# Replacements in an antibody Fv against nucleoredoxin-like protein 2

The target was nucleoredoxin-like protein 2 from Arthropoda.

Target sequence: MDSLAGNTLQKKNGDLIGAGQALKAVDVVGLYFSAEWCPPCRKFTVSLAEAYKDLKGKGKPFEVVFVSLDVSKEEMKTTMDEVHGDWLAVPFGDPLVPDLEQKYAVEVVPTLVIVKKSGEIITMEGRRDVSKKGAAAFDSWQQGKAATSESDDQ

Starting Fv, numbered sequentially along each chain: VH: QVQLVQSGAEVKKPGASVKVSCKASGYGFRSPTTSWVRQAPGQGIEWMGWIRGNGSVANYAQKVQGRVTMTTDRSTSTAYMDLRSLRSDDTAVYYCARIQYVPSKDDDEAVRFYVWGQGTTVTVSS VL: DVVMTQSPLSLPVTLGQPASISCRSSQSLVNEFGINFLNWFQQRPGQSPRRLIYKASNRDSGVPDRFSGSGSGTDFTLKISRVEAEDVGFYYCMQTLEYPYTFGGGTKVEIK

Predicted structure:
């Protein structure tokens, strides 16, 4: 993802990797704003991890970058270990966290912002798309559009 | 649930310093940022800067750059704004504000709120 | 710095009637994604400010639906469809597109 170029991301095991290298082969990135202290985040993370595992198993060019709003490195690690998929994260304490929060105007958590490789927003409603369609949402995202609409919420 | 309680009013002379405290209660100091603004008498609100809750990043408005230091103390859930070399035009009410995500009533999300302290009047006069 | 200009500075209104407050910025507040970084705040007498509107048109949680925001780019409007007694106070627009974040000069809404 070009807007993250020059930044460092973290694998689930803690190993660091350059964002350019980590994201070079993906078409769609999910920026996942979440935290351990957020009970509804934990529930949604399970659903996202299931969709992610399915998409990666099918070789889809999709990646998730966890943007943690946790108050400590330990809380962040706990939730990643317990419920997160094998995706990437912004390292704890990195100023990229508040920068992304502001750039994408995040107002609630959990929020999943679906973006193109360029960082352009496909949809701010990735949470709704995953909750309604699971892994099937990716087909719409790859076409540059949301998988659901507000009229699909019931 | 989160309340921000600021230190009391201060009267200072030009050239002095003031340190305003802002203590969070309730959910503790979980916000990613604490912002500081001020409002001079008869004027609008002016942003001064912000700092992360863990104290790792600070960004100051250019007008006060070099005269202000913002800090946090996680053990007491308190943020501080230290303004030095005071001038008469620093006379204002100083507010801390915190962006906090708070669980919604339906418990299906946490929503971003702007929580403000009660304000601290700083008067700078000779 | 981005200059934010509000009008009117004083807005006397009759209870139950609509009110409209204008905010103009010296530069566009739209980012590369089409998001307007314009907020509206309410400051009731003796109280701290409260956010009403974000992203130009989205009501914050718990804000009554008589409040609405509109506009894009450099021109924005806050409307109160039917003014109630509790709506008395100062209203500010604020841009958060770029540092330093800046506020409009405020609009005092008062009953008659």
């Amino acid at each position: 993802m070009d807007s993250l170029a020059g930044n460092t991301l973290q694998k689930k095991n803690g190993d660091l990797i350059g964002a350019g290298q980590a994201l070079k082969a993906v078409d769609v990135v999910g920026l996942y704003f979440s935290a351990e202290w957020c009970p509804p985040c934990r529930k949604f993370t399970v659903s996202l991890a299931e969709a992610y595992k399915d998409l990666k198993g099918k070789g889809k060019p999709f990646e998730v970058v966890f943007v943690s709003l946790d108050v400590s490195k330990e809380e962040m690690k706990t939730t990643m270990d317990e419920v997160h998929g094998d995706w990437l994260a912004v390292p704890f304490g990195d100023p990229l966290v508040p920068d992304l929060e502001q750039k994408y105007a995040v107002e609630v958590v959990p929020t999943l912002v679906i973006v193109k490789k360029s960082g352009e927003i496909i949809t701010m409603e990735g949470r709704r798309d995953v909750s309604k369609k699971g892994a099937a949402a990716f087909d719409s995202w790859q076409q540059g559009k949301a998988a659901t609409s507000e009229s699909d919420d019931q | 649930q989160v309340q921000l309680v600021q230190s009391g009013a201060e009267v200072k002379k030009p050239g002095a310093s003031v340190k305003v405290s802002c203590k969070a209660s309730g959910y503790g100091f979980r916000s990613p940022t604490t912002s500081w603004v001020r409002q001079a008498p008869g004027q609008g609100i002016e942003w001064m800067g912000w700092i992360r809750g863990n104290g790792s990043v600070a960004n100051y408005a250019q007008k006060v750059q070099g005269r202000v230091t913002m800090t946090t103390d996680r053990s007491t859930s308190t943020a501080y704004m230290d303004l030095r070399s005071l001038r008469s035009d620093d006379t204002a009410v100083y507010y801390c504000a915190r962006i906090q995500y708070v669980p919604s009533k339906d418990d299906d999300e946490a929503v971003r709120f702007y929580v403000w302290g009660q304000g601290t009047t700083v008067t700078v006069s000779s | 710095d981005v200059v934010m200009t509000q009008s009117p500075l004083s807005l006397p209104v009759t209870l139950g009637q609509p009110a409209s407050i204008s905010c103009r910025s010296s530069q566009s507040l739209v980012n590369e994604f089409g998001i307007n970084f314009l907020n509206w705040f309410q400051q009731r007498p003796g109280q701290s400010p409260r956010r009403l509107i974000y992203k130009a048109s989205n009501r914050d949680s718990g804000v009554p639906d008589r409040f609405s925001g509109s506009g894009s780019g450099t021109d924005f409007t806050l409307k109160i469809s039917r003014v109630e007694a509790e709506d008395v106070g100062f209203y500010y627009c604020m841009q958060t597109l770029e540092y330093p974040y800046t506020f409009g000069g405020g609009t005092k809404v008062e009953i008659k």

All structures and binding outcomes reported here were computed, and none was measured.

## Heavy-chain F29K

F29, in heavy-chain CDR-H1, only grazed target V71. With lysine in its place, the mutant ranked better than the starting design and became the template for further replacements. The lysine made no lasting target contact, but heavy-chain R52 gained a salt bridge to target E101, so the benefit may have been indirect.

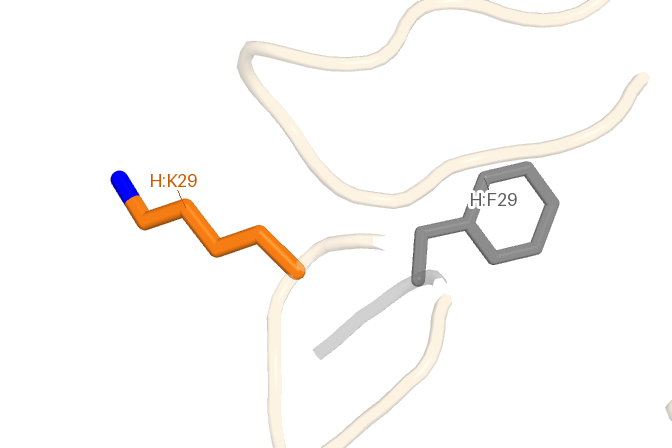
Heavy-chain F29K, with the old binder laid onto the new pose, the old side chain gray and the new one orange; target residues, blue in close-ups, are too distant to appear here. Only one of the repeated predictions is pictured each time, with dashes for its possible hydrogen bonds; the description keeps to bonds found in a majority of the models.

## Heavy-chain R112E

In CDR-H3, heavy-chain R112 formed a salt bridge with target E101, hydrogen-bonded to the backbones of target V106 and E107, and rested against E107. Glutamate here ranked far worse and was discarded. No reliable pose emerged, but a negative charge would plausibly be repelled by the two target glutamates.

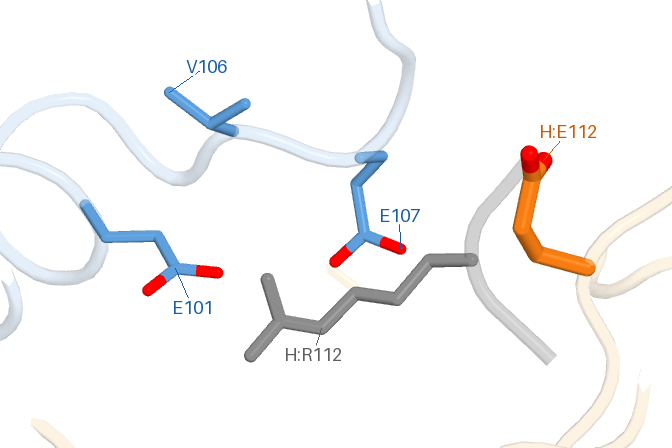
Heavy-chain R112E, laid onto the earlier design's pose beside target E101, V106 and E107.

## Heavy-chain V111Y and light-chain F33Y

Heavy-chain V111 in CDR-H3 lay against target V108, while light-chain F33 in CDR-L1 covered target K103, Y104 and G119 through I121. Predicted affinity hardly moved, and the template was kept. Both tyrosines preserved the packing, and the light-chain one added a hydrogen bond to the target G119 backbone. That gain may have been offset by the loss of hydrogen bonds from heavy-chain Y101 to target E101 and from heavy-chain D108 to target R127.

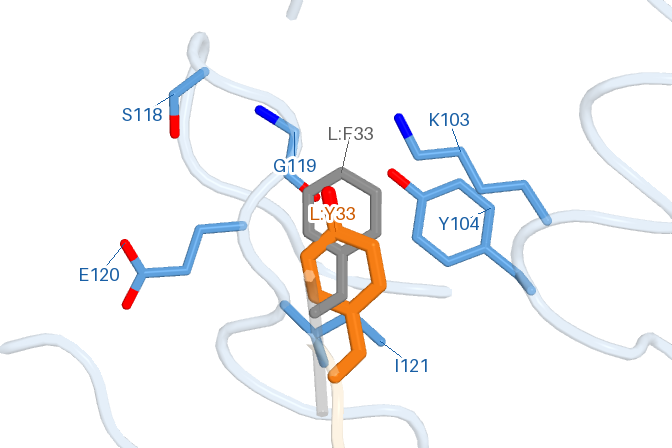
Light-chain F33Y among target K103, Y104 and S118 through I121.

## Heavy-chain V57A and R112K

Heavy-chain V57 in CDR-H2 touched target P95, and heavy-chain R112 engaged target E101, V106 and E107. The mutant ranked about level with the template and was not adopted. Alanine lost the proline contact, whereas lysine reproduced the arginine's interactions, salt bridge included. Either long, positive side chain appeared to suit this acidic patch.

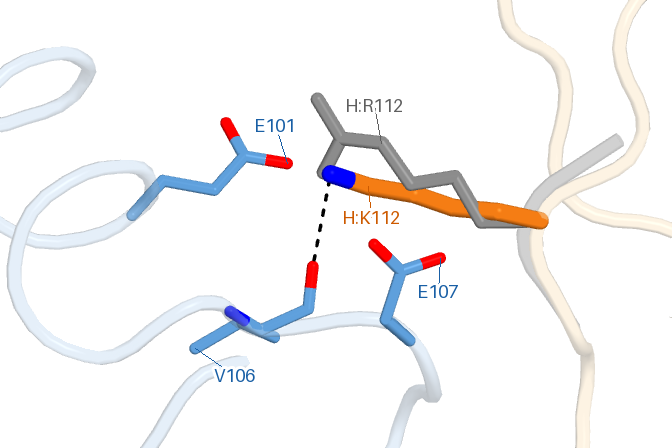
Heavy-chain R112K with target E101, V106 and E107.

## Heavy-chain Y101W and V111T

Both replacements fell in CDR-H3. Heavy-chain Y101 sat against target W37, L69, V108 and V109 and hydrogen-bonded to target E101, while heavy-chain V111 contacted target V108. The ranking was essentially unchanged, so the template stood.

Tryptophan kept the hydrophobic contacts and reached target E107, but lacked the hydrogen bond. Threonine only brushed target E107 and V108, and heavy-chain W50 came away from target P98. Another large aromatic ring seemed able to do much of the tyrosine's work.

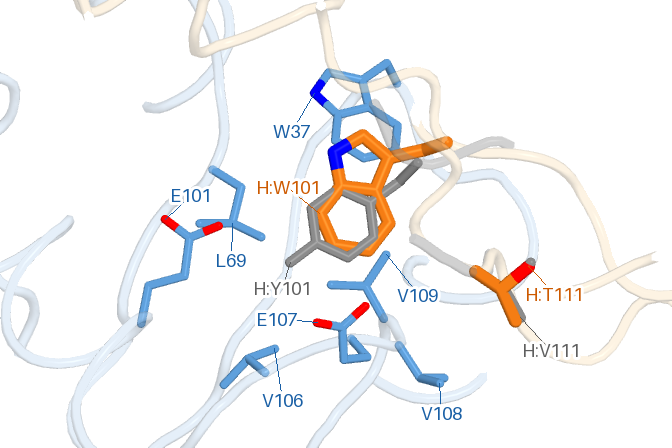
Heavy-chain Y101W and V111T beside target W37, L69, E101 and V106 through V109.

## Heavy-chain N54A

Heavy-chain N54, in CDR-H2, made marginal contact with target F92. Predicted affinity increased with alanine, and this mutant became the template. Alanine had no persistent target contact, although light-chain Y99 now lay against target Q102. Removing a polar amide beside a hydrophobic ring may have helped, but the contacts gave no clear explanation.

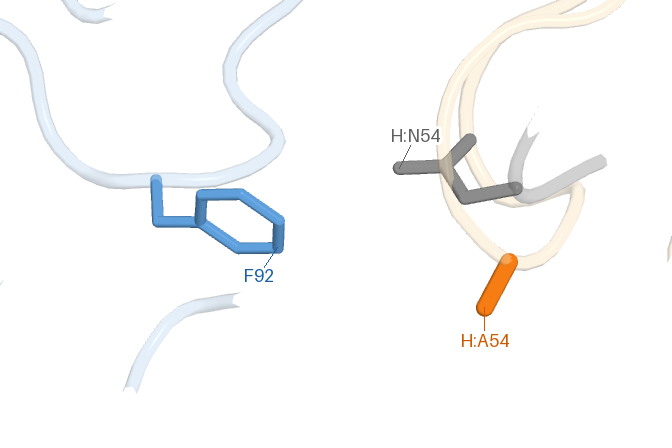
Heavy-chain N54A near target F92.

## Heavy-chain E109Y and light-chain Y54V

Heavy-chain E109 in CDR-H3 touched target V108 and formed a salt bridge with target R127. Light-chain Y54, a framework residue, leaned on target E107. The pair of replacements ranked worse and was dropped.

Each new side chain retained its packing partner, but the salt bridge disappeared. Heavy-chain W50 and R52 also lost their respective links to target P98 and E101, and light-chain Y99 lost its packing on target Q102. The cost may have been spread across the interface and could not be assigned to either replacement.

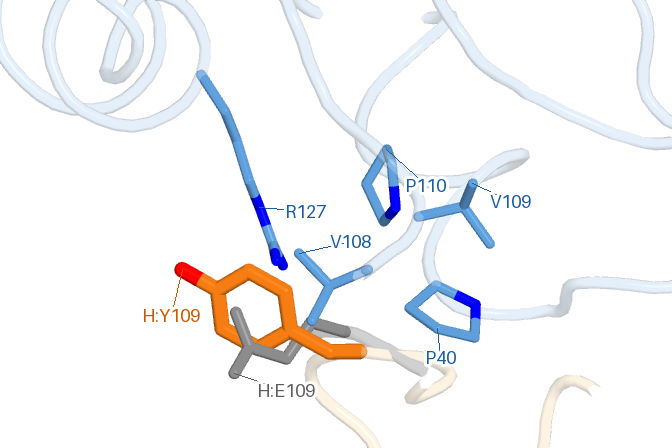
Heavy-chain E109Y with target P40, V108, V109, P110 and R127.

## Heavy-chain R52K and Y101E

In the template, heavy-chain R52 of CDR-H2 rested on target P98 and paired with target E101, while heavy-chain Y101 contacted target W37, V108 and V109. Predicted affinity decreased sharply, and neither replacement was kept.

Lysine held the salt bridge but left the proline, and the new glutamate merely skimmed target V109 and P110. The pose shifted, creating some contacts while separating heavy-chain W50 and V57 from target P98 and P95. Putting a charge where a ring had met a hydrophobic surface was a likely cause, though the lysine could have contributed.

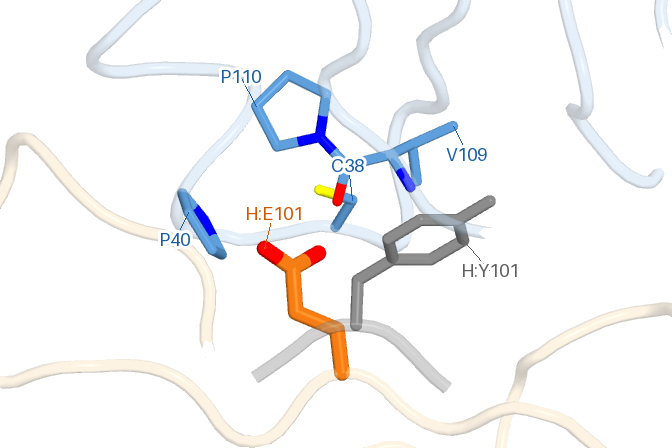
Heavy-chain Y101E, with the old binder laid onto the new pose, near target C38, P40, V109 and P110.

## Heavy-chain Y101P and light-chain Y99V

This mutant exchanged the heavy-chain tyrosine lying on target W37, V108 and V109, together with light-chain Y99 of CDR-L3, which touched and hydrogen-bonded to target Q102. It ranked far worse, leaving the template in place.

Proline still met target W37 and V109 but not V108, valine made no stable contact, and heavy-chain V57 lost target P95. The removal of either aromatic ring could have mattered, as could proline's restriction of the CDR-H3 backbone.

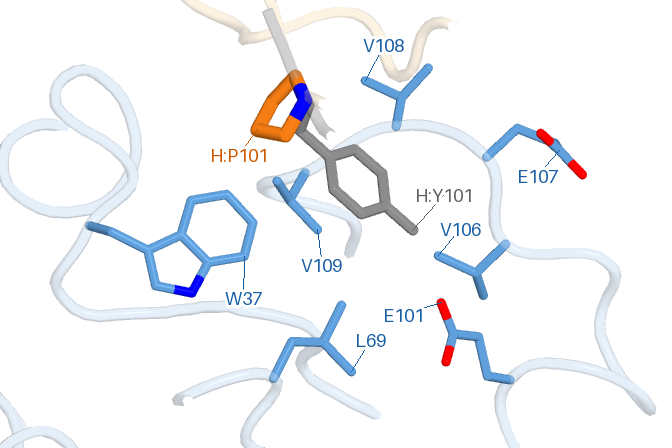
Heavy-chain Y101P with target W37, L69, E101 and V106 through V109.

## Heavy-chain A58T and R112K

Heavy-chain A58 in CDR-H2 had no regular contact with the target. Heavy-chain R112 now formed salt bridges with target E101 and E107, alongside its hydrogen bonds to the target backbone. Together the replacements ranked better, and both entered the template.

Threonine remained out of contact. Lysine kept the hydrogen bonds to target V106 and E107 and the packing on E107, but showed neither salt bridge in this model. These contacts did not explain the gain. The earlier neutral mutant containing R112K hinted at a role for threonine, but A58T was never tried alone.

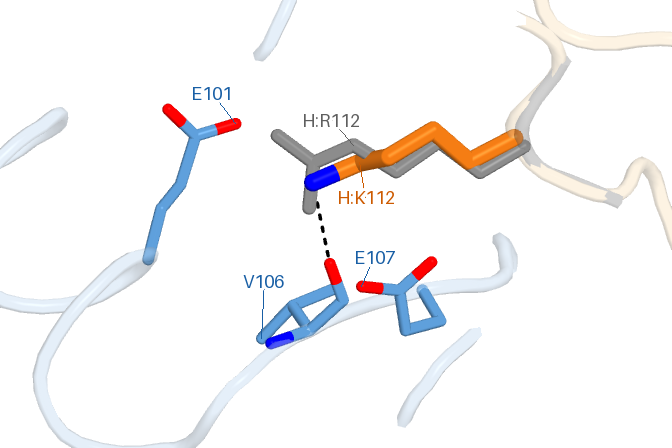
Heavy-chain R112K next to target E101, V106 and E107.

## Heavy-chain A110F and V111T

Heavy-chain A110 in CDR-H3 shared a backbone-to-backbone hydrogen bond with target V109, and its neighbour V111 met target V108. There was no appreciable change in predicted affinity, and the mutant was set aside.

Phenylalanine preserved the backbone bond and spread over target W37 through P40, while threonine made only glancing contacts. At target R127, heavy-chain E109 gained packing and heavy-chain D108 lost a salt bridge. The gains and losses may have cancelled.

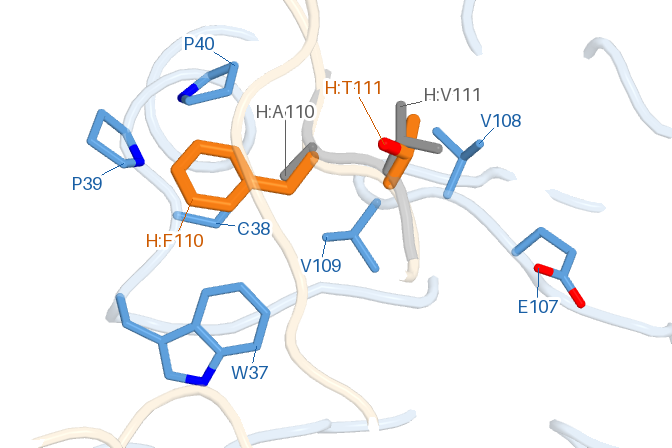
Heavy-chain A110F and V111T with target W37 through P40 and E107 through V109.

## Light-chain K55L

Light-chain K55, in CDR-L2, lay against target A105 and hydrogen-bonded to its backbone. Leucine ranked about the same and was not carried forward. It retained the packing without the hydrogen bond, while light-chain N31 gained a bond to the target K103 backbone. The lysine's bond was probably either minor or compensated.

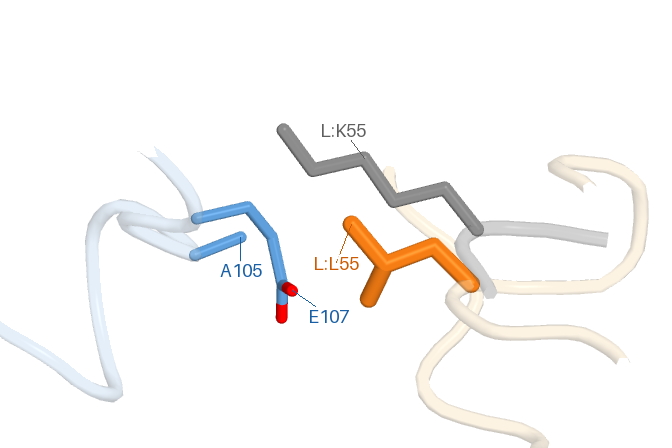
Light-chain K55L beside target A105 and E107.

## Heavy-chain V57A and Y101Q

Before replacement, heavy-chain V57 contacted target P95, and heavy-chain Y101 nestled against target W37, L69, V108 and V109. A large decrease in predicted affinity followed, and the template was retained.

Alanine no longer reached the proline, glutamine touched only target W37, and heavy-chain V111 lost target V108. Because V57A had been tolerated in an earlier pairing, the exchange of an aromatic ring for a flexible polar side chain was the likelier cause.

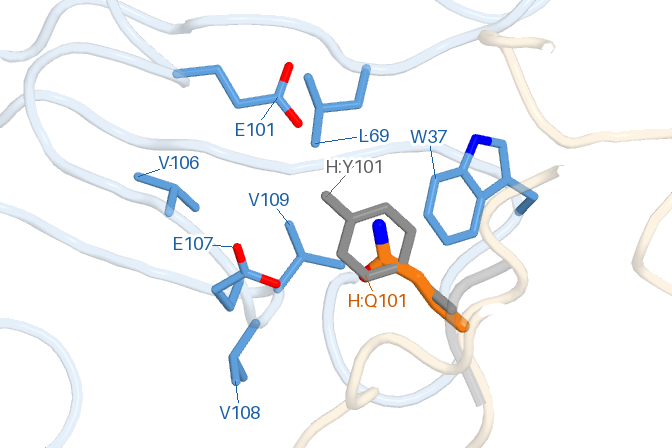
Heavy-chain Y101Q with target W37, L69, E101 and V106 through V109.

## Heavy-chain E109A and light-chain E32S

Heavy-chain E109 lay on target V108 and paired with target R127, whereas light-chain E32 in CDR-L1 had no steady partner in the template. Removing both carboxylates increased predicted affinity, and the mutant became the template.

Alanine made only faint contacts and serine no lasting ones. Target R127 lost its salt bridges to both heavy-chain D108 and position 109. Meanwhile, light-chain F33 left target E120 and gained target I122, T123 and M124. This repacking, or a lower cost of stripping water from charged groups, may have outweighed the lost salt bridges. Neither replacement was isolated.

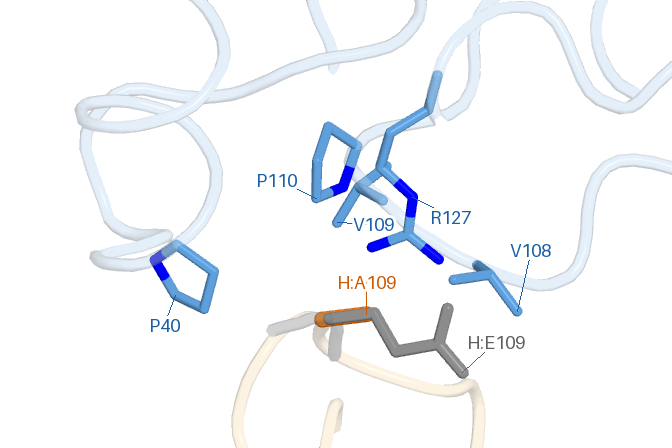
Heavy-chain E109A with target P40, V108, V109, P110 and R127.

## Heavy-chain V57L and light-chain T96I

Heavy-chain V57 touched target P95, and light-chain T96 in CDR-L3 made a backbone hydrogen bond to target Q102. The mutant ranked alongside the template and did not displace it. Leucine extended the contact to target P98, but isoleucine only grazed target Q102 and the hydrogen bond was gone, possibly an even trade.

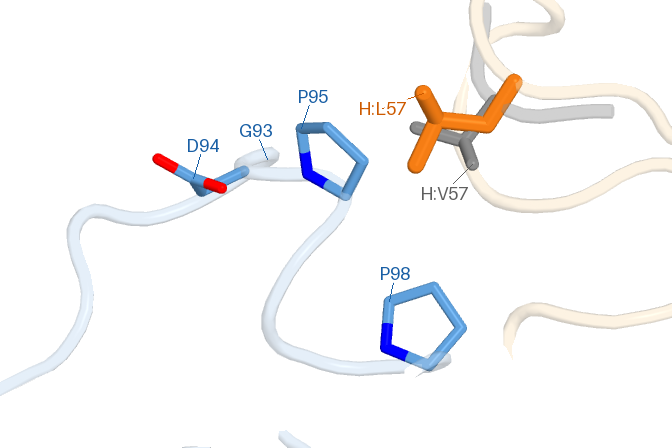
Heavy-chain V57L near target G93, D94, P95 and P98.

## The accumulated replacements

The best design carried heavy-chain F29K, N54A, A58T, E109A and R112K with light-chain E32S. It ranked far better than the starting Fv, and its interface was predicted with confidence.

Final sequence: VH: QVQLVQSGAEVKKPGASVKVSCKASGYGKRSPTTSWVRQAPGQGIEWMGWIRGAGSVTNYAQKVQGRVTMTTDRSTSTAYMDLRSLRSDDTAVYYCARIQYVPSKDDDAAVKFYVWGQGTTVTVSS VL: DVVMTQSPLSLPVTLGQPASISCRSSQSLVNSFGINFLNWFQQRPGQSPRRLIYKASNRDSGVPDRFSGSGSGTDFTLKISRVEAEDVGFYYCMQTLEYPYTFGGGTKVEIK

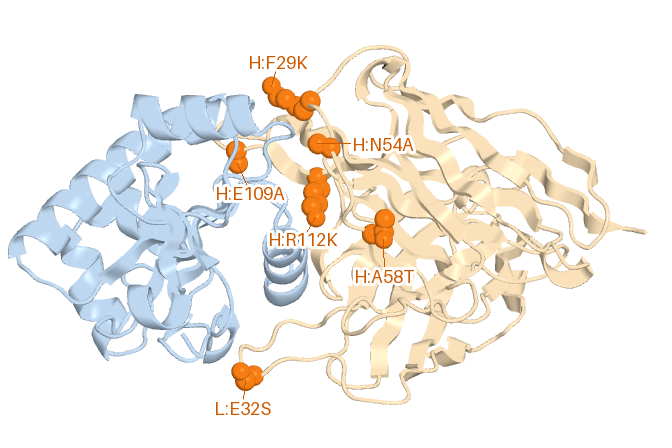
The whole final complex, with the target pale blue, the binder pale orange and the side chains that differ from the start as orange spheres.

## What the predictions favored

Heavy-chain CDR-H3 carried the core of the modelled interface. At heavy-chain position 101, the predictions favored a large aromatic side chain against target W37 and V109, either tyrosine or tryptophan. At heavy-chain position 112 they favored lysine or arginine beside target E101 and E107. Heavy-chain positions 110 and 112 also bonded backbone to backbone with target V109 and E107, while the side chains at 110 and 111 tolerated changes in size. Heavy-chain position 109 did not need its salt bridge, and alanine served there in the best design.

Around this core, heavy-chain W50, R52 and V57 covered target P95 and P98, and a small residue was favored at heavy-chain position 54, beside target F92. Light-chain F33 laid an aromatic ring along target I121 through M124. Light-chain F37 and K55 met target A105, light-chain R51 and Y54 engaged target E107, and the light-chain CDR-L3 backbone bonded to target Q102.

The predictions argued against a negative charge at heavy-chain position 112. They also disfavored glutamate, glutamine and proline at heavy-chain position 101, although each was tried only with a second replacement. Added contacts from larger side chains did not by themselves ensure a better rank, and the favored mutants all preserved the aromatic and positive anchors while altering residues around them.